The target is a bacterial DNA-binding transcriptional regulator of the ArsR family.

Target sequence: MTNEILSHPVDLAHPNCEEITLTQVLFALSDPSRLEIVRQLDDGPLEMARCHLSDPNVPKSTRSHLMKVLRESGVVWNKPNGRGRLLSLRREELDQRFPGLLDAVLNVAKG

Starting nanobody, numbered sequentially along its chain: QVQLVESGGGLVQAGGSLRLSCAASRYTTDFKVMAWFRRAPGKEREFVAAIFVKREYPYYADSVKGRFTISRDHAKNTVSLQMNSLRPEDTAVYYCAIMLRRGTVTRPESYDYWGQGTRVTVSA

Folding the sequences together gives this model.
Amino acid sequence: MTNEILSHPVDLAHPNCEEITLTQVLFALSDPSRLEIVRQLDDGPLEMARCHLSDPNVPKSTRSHLMKVLRESGVVWNKPNGRGRLLSLRREELDQRFPGLLDAVLNVAKG
Amino acid sequence: QVQLVESGGGLVQAGGSLRLSCAASRYTTDFKVMAWFRRAPGKEREFVAAIFVKREYPYYADSVKGRFTISRDHAKNTVSLQMNSLRPEDTAVYYCAIMLRRGTVTRPESYDYWGQGTRVTVSA
């Protein structure tokens, strides 16, 4: 059974590289749950449905908001992948704009 | 210490295929990314392909997408690069590399261990 015709995931808006600002990135990385998501993506791209938070009871609306902040800040790509969505870090663009920033955050972050 | 041994390089005519292999001498559980880079005569090292070990997710340089396939051979604890539809501009020394820590997949500076390289020559 496929849902390809009626509800394919749409492309969500992402900022262009030059639109990414330092303060928006720092805000996106300042939340424990968003940082948890980013740490998982440091291991490679991940389907959104497989991205987990330590608290299993986080509501869907909260998860949706976390993902929106990560996308709109320019930290994460959130793109269609079949019937779902694939998340990945915008590492090359973040490293271009803010050399060393992402690695500094992730190297000191502990799970 | 990790030693990387590449194999499978050689001479091939344009349009041909080669399969490169890279074996790590030790323990692979801490490897985050395994990758292939290449250096053509007179040029800097450039990224070719990588695979995130945990996710087994492949990444490719635009110049090789659709022609090259990176994969892991779990039984032999190796990473391989299948190179099809080879062109003269693919002529280079190919290096296997391993990233232990976080870094940018396409940047050589992010990689901790490097092999000695295997030469691939593609004749017109």
């Amino acid at each position: 059974m496929t849902n390809e015709i009626l509800s394919h995931p749409v492309d969500l808006a992402h900022p262009n590289c030059e639109e990414i600002t330092l303060t928006q990135v720092l805000f996106a990385l300042s939340d424990p749950s968003r940082l948890e998501i980013v740490r998982q993506l440091d291991d490679g791209p991940l389907e959104m449905a497989r991205c987990h938070l330590s608290d299993p009871n986080v509501p869907k609306s909260t998860r949706s908001h976390l993902m929106k902040v990560l996308r709109e800040s320019g930290v994460v790509w959130n793109k269609p992948n079949g019937r779902g969505r694939l998340l990945s870090l915008r590492r090359e663009e973040l490293d271009q704009r803010f050399p060393g920033l992402l690695d500094a955050v992730l190297n000191v972050a502990k799970g | 210490q990790v030693q990387l041994v590449e194999s499978g390089g050689g001479l091939v005519q344009a349009g041909g295929s080669l399969r490169l292999s890279c074996a790590a001498s030790r323990y692979t559980t801490d490897f985050k990314v395994m990758a292939w880079f290449r250096r053509a005569p007179g040029k800097e090292r450039e990224f070719v392909a990588a695979i995130f070990v945990k996710r087994e997710y492949p990444y490719y340089a635009d110049s090789v997408k659709g022609r090259f396939t990176i994969s892991r051979d779990h039984a032999k604890n190796t990473v391989s690069l299948q190179m099809n539809s080879l062109r003269p501009e693919d002529t280079a020394v190919y290096y296997c590399a391993i990233m232990l820590r976080r870094g940018t997949v396409t940047r050589p500076e992010s990689y901790d261990y490097w092999g000695q390289g295997t030469r691939v020559t593609v004749s017109a």

All structures here are computer models, and all effects on binding are predicted from them rather than measured.

The first mutant changes Phe52 to Met and Tyr57 to Val in the binder's CDR2. Phe52 lies against target Asp43, Gly44 and Pro45, and Tyr57 against target Pro45 and Leu86. Carrying these substitutions, the binder is impaired in predicted binding, so the starting design remains the running best. No reliable bound structure emerges, but rings may cover the target's proline better than aliphatic side chains do.

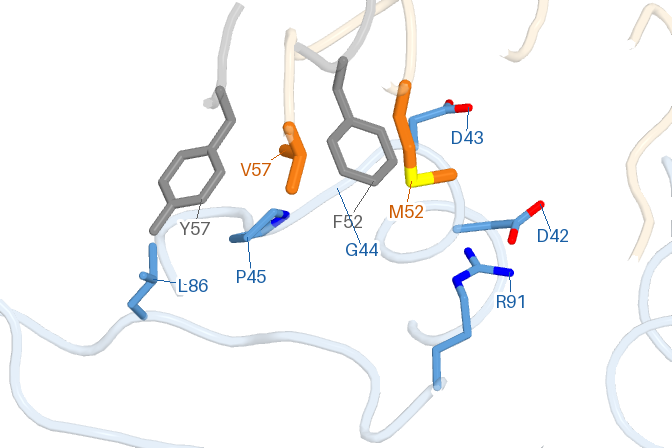
Phe52 to Met and Tyr57 to Val, with old side chains gray, new ones orange and target residues, including Asp43, Pro45 and Leu86, blue. These views use one predicted model apiece and draw its polar contacts as dashes; the text goes by what most predictions agree on, which may be fewer bonds.

The next mutant combines Phe52 to Arg, at the ring beside target Pro45, with Arg55 to Lys. Arg55 hydrogen-bonds to the backbone of target Gln40 and rests on target Asp43, Gly44 and Leu46. With this pair, the binder is predicted to hold the target more loosely. Its placement is uncertain; the lost ring or lysine's shorter reach could be responsible.

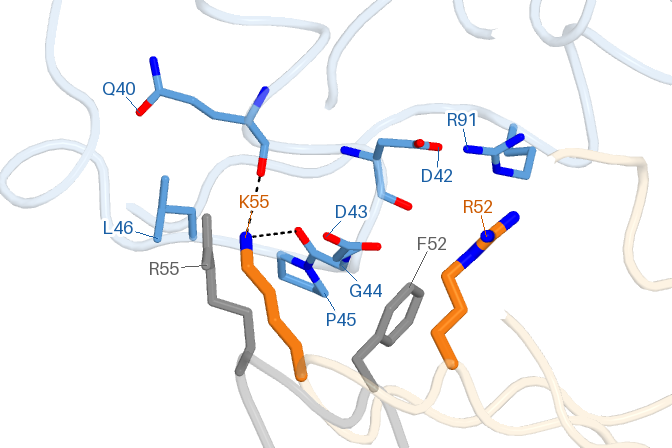
Phe52 to Arg and Arg55 to Lys, near target Gln40, Asp43, Pro45 and Leu46.

Arg55 to Tyr and Tyr57 to Phe alter the residues that reach the target's Gln40 backbone and its Pro45 and Leu86, respectively. On computed binding, this mutant outperforms the running best and takes its place. Tyr55 keeps the hydrogen bond and the packing on target Asp43, Gly44 and Leu46, Phe57 keeps both its partners, and binder Phe52 loses touch with target Asp43. Such similar contacts do not explain the gain, although a ring at 55 may pay less than flexible arginine to become ordered.

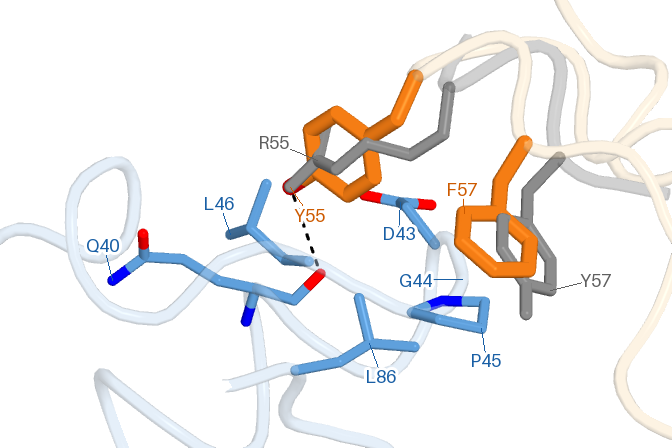
Arg55 to Tyr and Tyr57 to Phe, with target Gln40, Pro45, Leu46 and Leu86.

Lys32 to Arg, in CDR1, comes with Phe57 to Asn. Lys32 forms salt bridges with target Asp42 and Asp43, while Phe57 covers target Pro45 and Leu86. Bearing both changes, the binder is greatly impaired in predicted binding. The model gives no dependable contacts. Arginine preserves the charge, so a small polar residue on a nonpolar patch is the likelier fault.

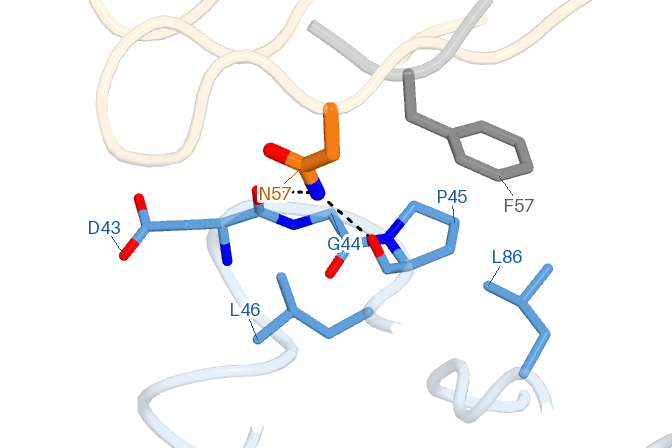
Phe57 to Asn, beside target Pro45, Leu46 and Leu86.

Phe57 to Arg replaces the same ring, and Gly103 to Asp alters a CDR3 residue that only grazes target Arg91. For this combination, the prediction is much looser binding than the running best, with no settled orientation. Charge may be unwelcome against target Pro45 and Leu86, and the new carboxylate may be repelled by the target's acidic residues.

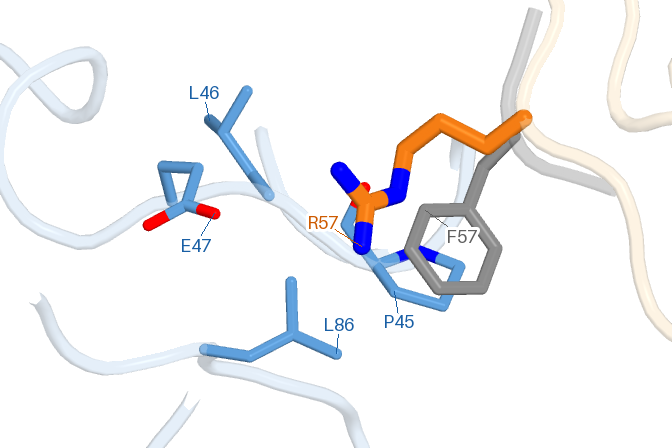
Phe57 to Arg, laid onto the earlier design's pose, with target Pro45, Glu47 and Leu86.

Met34 to Leu is paired with Lys54 to Arg. Met34 has no consistent contact with the target, whereas Lys54 lies against target Asp43 and forms a salt bridge to it. When modelled, the mutant underperforms the running best. Its contacts cannot be assigned, leaving open whether arginine fits the salt bridge poorly or leucine disturbs the support for CDR1.

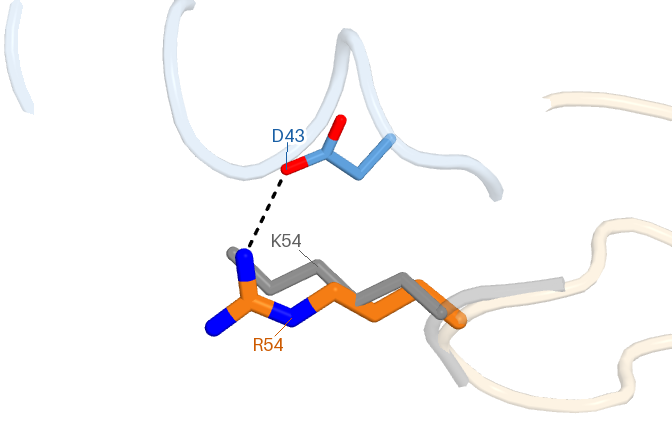
Lys54 to Arg, next to target Asp43.

Tyr55 to Asp and Gly103 to Asp put acids at two binder sites. Tyr55 bonds to the target's Gln40 backbone and covers its Asp43, Gly44 and Leu46; Gly103 skims target Arg91. With both in place, predicted binding is severely impaired and no convincing complex forms. An aspartate at 55 would give up ring packing and approach target Asp43, a plausible source of repulsion.

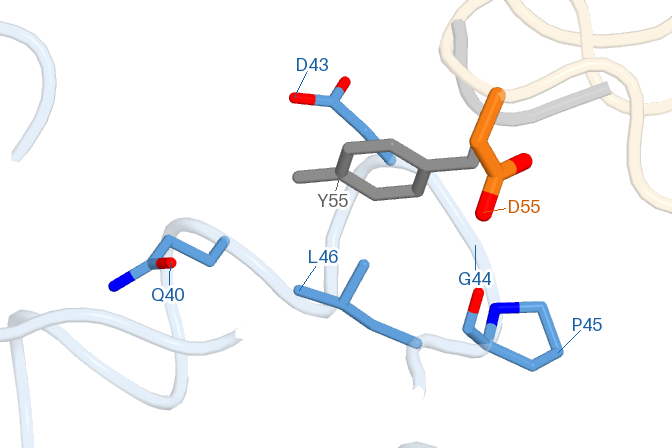
Tyr55 to Asp, superimposed on the earlier design's pose, with target Gln40, Asp43 and Leu46.

Lys32 to Asn and Phe57 to Tyr change the partner of target Asp42 and Asp43 and the ring on target Pro45 and Leu86. This binder is expected to bind far more loosely than the running best, and it cannot be placed reliably. Tyrosine occupies position 57 in the starting complex, so suspicion falls mainly on the lost positive charge, though the hydroxyl may contribute.

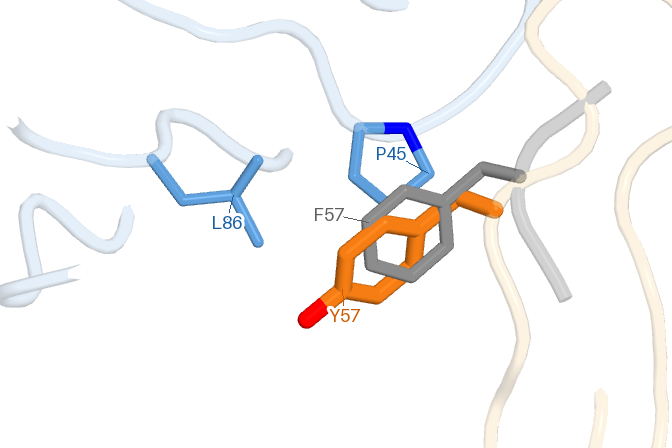
Phe57 to Tyr, with target Pro45 and Leu86.

Tyr55 to Phe and Phe57 to Leu act on the rings beside target Gln40 and Leu46, and target Pro45 and Leu86, respectively. Assessed computationally, the mutant falls far below the running best. There is no trustworthy structure to inspect, and either the missing hydroxyl at 55 or the missing flat face at 57 could matter.

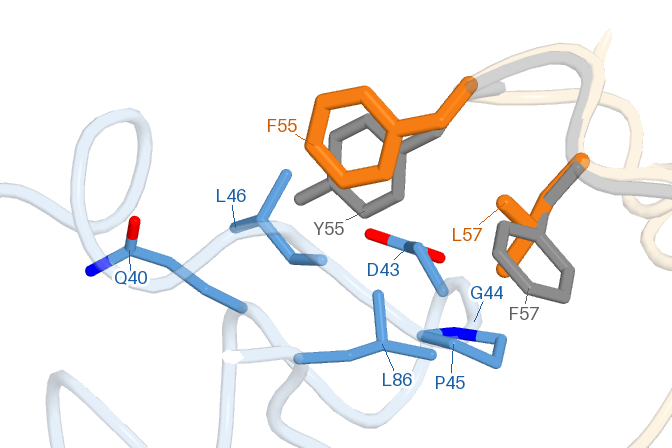
Tyr55 to Phe and Phe57 to Leu, laid onto the earlier design's pose, with target Gln40, Pro45, Leu46 and Leu86.

Tyr59 to Ile accompanies Arg102 to Ser. Tyr59 has no steady partner in the running best. Arg102, in CDR3, touches target Asp42, Arg91, Asp103 and Leu106, forming a salt bridge with Asp42 and a hydrogen bond with target Asn107, but its charge sits close to that of Arg91. Carrying the pair, the binder is greatly improved in predicted binding and becomes the running best.

Ser102 hydrogen-bonds to target Asp42 and Arg91, still touches Leu106 and makes a backbone hydrogen bond with Asn107. Ile59 finds no steady contact. Elsewhere, binder Phe52 regains target Asp43, while binder Tyr55 loses its Gln40 bond and Gly44 contact. Relief of repulsion from Arg91 is a reasonable explanation, but an indirect effect of Ile59 cannot be excluded.

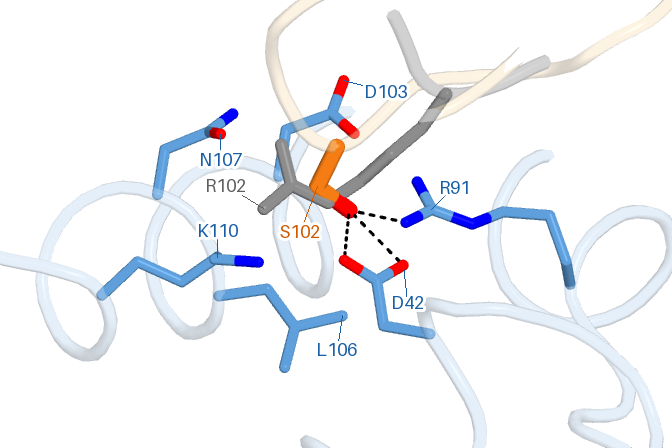
Arg102 to Ser, among target Asp42, Arg91, Leu106 and Asn107.

Ser102 to Met and Gly103 to Tyr replace that hydrogen-bonding serine and a glycine that brushes target Arg91 and Asp103. For this mutant, modelled binding is looser. Met102 rests on target Asp42, Asp43 and Arg91 without the serine's hydrogen bonds, and Tyr103 makes hardly more contact than glycine. Binder Tyr55 recovers target Gln40 and Gly44, while Phe52 releases Asp43. The added bulk seems to buy too little packing to repay what is lost.

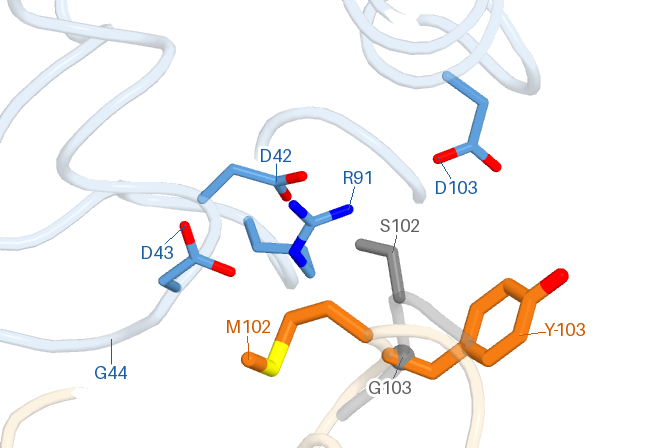
Ser102 to Met and Gly103 to Tyr, with the old binder laid onto the new pose, near target Asp42, Arg91 and Asp103.

Lys54 to Ala and Ser102 to Asp change the salt-bridge partner of target Asp43 and the serine bonded to target Asp42 and Arg91. In the prediction, the binder underperforms the running best by a wide margin, and its position is unresolved. Removing a positive charge and adding a negative one probably both work against binding near these two target aspartates.

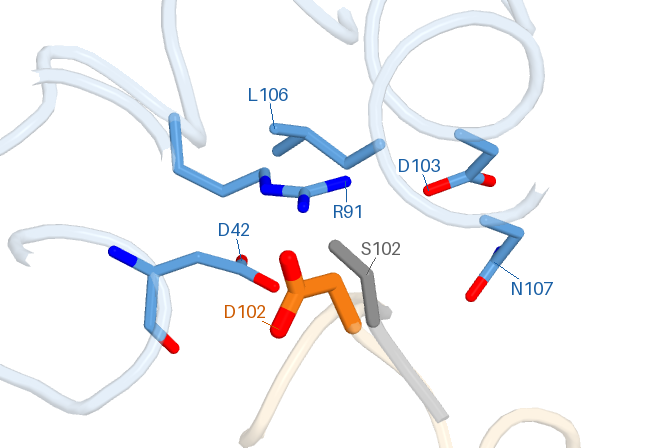
Ser102 to Asp, placed on the earlier design's pose, with target Asp42, Arg91 and Asp103.

Tyr55 to Trp is combined with Phe57 to Ile. At this stage Tyr55 touches target Asp43 and Leu46, and Phe57 spans target Pro45 and Leu86. With these substitutions, computed binding is greatly impaired. Trp55 keeps the tyrosine's contacts and adds target Gly44 and a bond to the Gln40 backbone, and binder Gly103 gains a backbone hydrogen bond with target Arg91. Ile57, however, reaches only Pro45. Losing Leu86 may outweigh the additions, a reminder that more contacts need not mean a better interface.

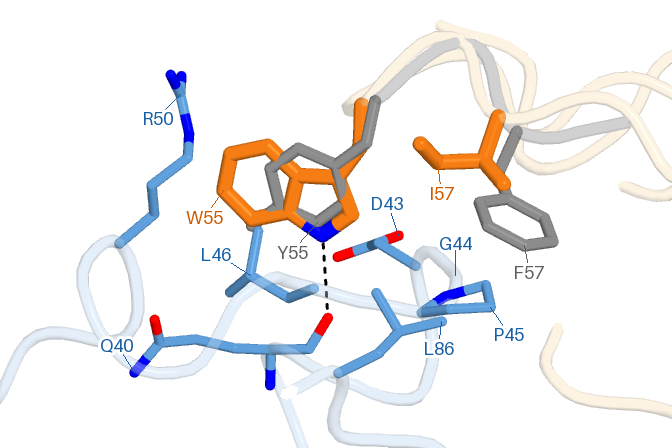
Tyr55 to Trp and Phe57 to Ile, with target Gln40, Pro45, Leu46 and Leu86.

Lys54 to Thr and Ser102 to Asp again replace the partners of target Asp43 and of target Asp42 and Arg91. Here the binder is predicted to bind much more loosely, and no clear arrangement appears. Threonine and alanine at 54 thus give similar results, consistent with a charge mismatch, although the aspartate both mutants share could alone account for them.

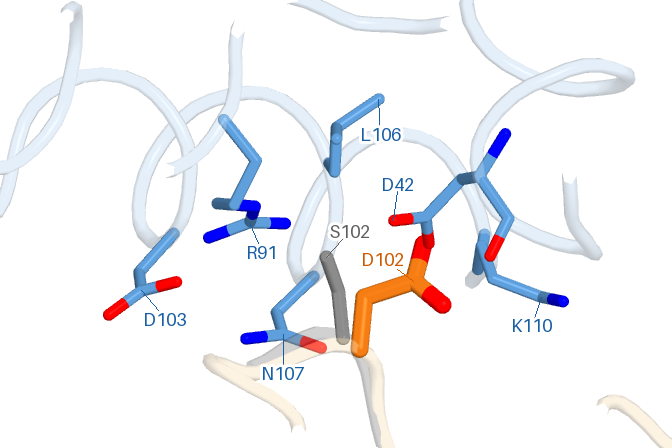
Ser102 to Asp, overlaid on the earlier design's pose, with target Asp42, Arg91, Asn107 and Lys110.

Tyr55 to Thr and Phe57 to Leu exchange the ring on target Asp43 and Leu46 and the ring on target Pro45 and Leu86 for branched side chains. As modelled, the mutant performs far worse than the running best. Its contacts remain undetermined, but the smaller residues probably cover this target loop and the neighboring strand less fully.

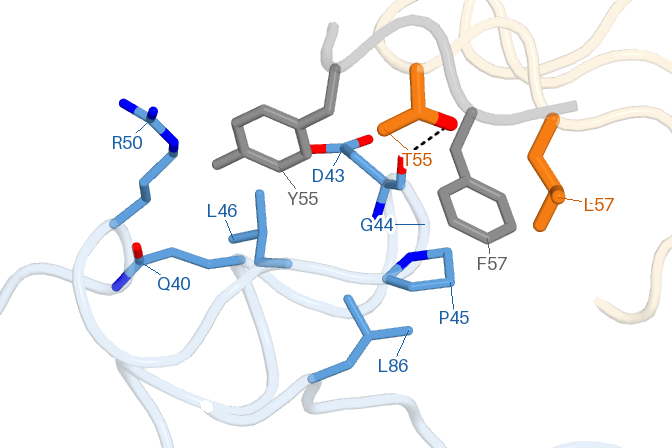
Tyr55 to Thr and Phe57 to Leu, near target Asp43, Pro45, Leu46 and Leu86.

Ser102 to Gly is paired with Gly103 to Leu. The serine bonds to target Asp42, Arg91 and Asn107 and touches Leu106, while the glycine lightly meets target Arg91 and Asp103. Carrying both, the binder is improved in predicted binding and becomes the running best.

Gly102 only skims target Asp103, but Leu103 makes a backbone hydrogen bond with target Arg91 and nestles against target Arg91, Leu102 and Asp103. Binder Phe52 also reaches Arg91. Binder Lys32 settles against target Asp42, loses its salt bridge to Asp43 and comes near the like charge of Arg91. The leucine's packing may more than repay the serine's bonds, perhaps helped by a flexible glycine next door.

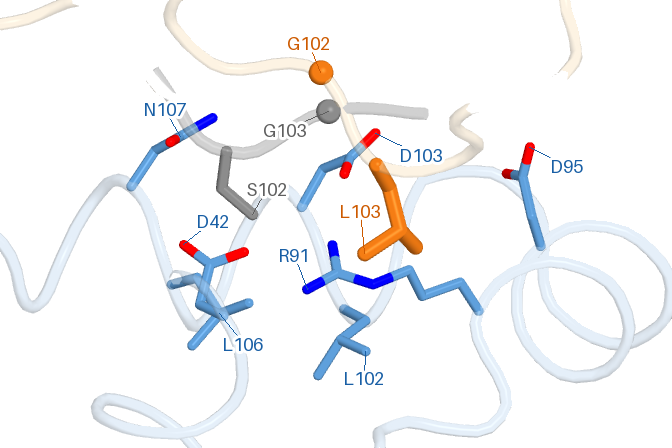
Ser102 to Gly and Gly103 to Leu, with target Asp42, Arg91, Leu102 and Asp103.

Phe57 to Tyr and Leu103 to Arg alter the ring on target Pro45 and Leu86 and the leucine on target Arg91, Leu102 and Asp103. On computed binding, the mutant underperforms the running best. Tyr57 keeps the ring's contacts, but Arg103 makes only glancing contact with target Arg91 and Asp95, and the backbone bond to Arg91 passes to binder Gly102. Binder Phe52 and Lys32 draw away from Arg91, with Lys32 trading its packing on target Asp42 for the Asp43 salt bridge. Lost leucine packing is the likely cost, though the hydroxyl at 57 may share in it.

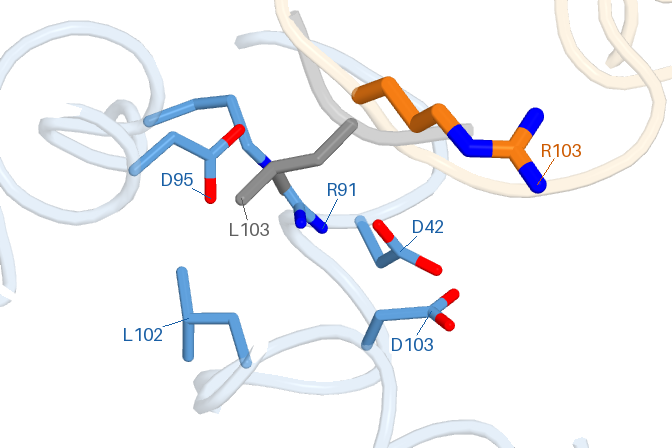
Leu103 to Arg, near target Arg91, Asp95, Leu102 and Asp103.

The best design overall carries Arg55 to Tyr, Tyr57 to Phe, Tyr59 to Ile, Arg102 to Gly and Gly103 to Leu. Its predicted binding is far better than that of the start, and its interface is modelled with moderate confidence.

Final sequence: QVQLVESGGGLVQAGGSLRLSCAASRYTTDFKVMAWFRRAPGKEREFVAAIFVKYEFPIYADSVKGRFTISRDHAKNTVSLQMNSLRPEDTAVYYCAIMLRGLTVTRPESYDYWGQGTRVTVSA

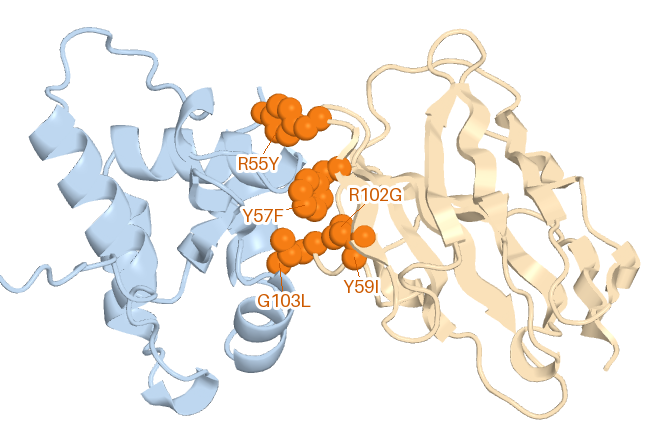
The whole final complex, with the target pale blue, the binder pale orange and side chains that differ from the start as orange spheres.

Every mutant changes two residues, so preferences at single positions are inferences. In CDR2, the predictions favor aromatic rings over the target's Asp43 to Leu46 segment: Phe52, Tyr55 and Phe57, the last bridging target Pro45 and Leu86. They also favor keeping binder Lys32 and Lys54 opposite target Asp42 and Asp43. Ile59 has no evident role at the interface.

In CDR3, they favor a small uncharged residue at 102, best of all glycine followed by leucine at 103 to pack against target Arg91 and Leu102. Untested binder residues complete the modelled interface: Arg101 touches target Asn107, Thr104 and Thr106 engage target Glu92, and Thr104 and Arg107 bond to target Asp95. The predictions disfavor designs that trade the CDR2 rings for aliphatic, small polar or charged side chains, replace either lysine, put a long side chain at 102, or introduce aspartate at binder positions 55, 102 or 103.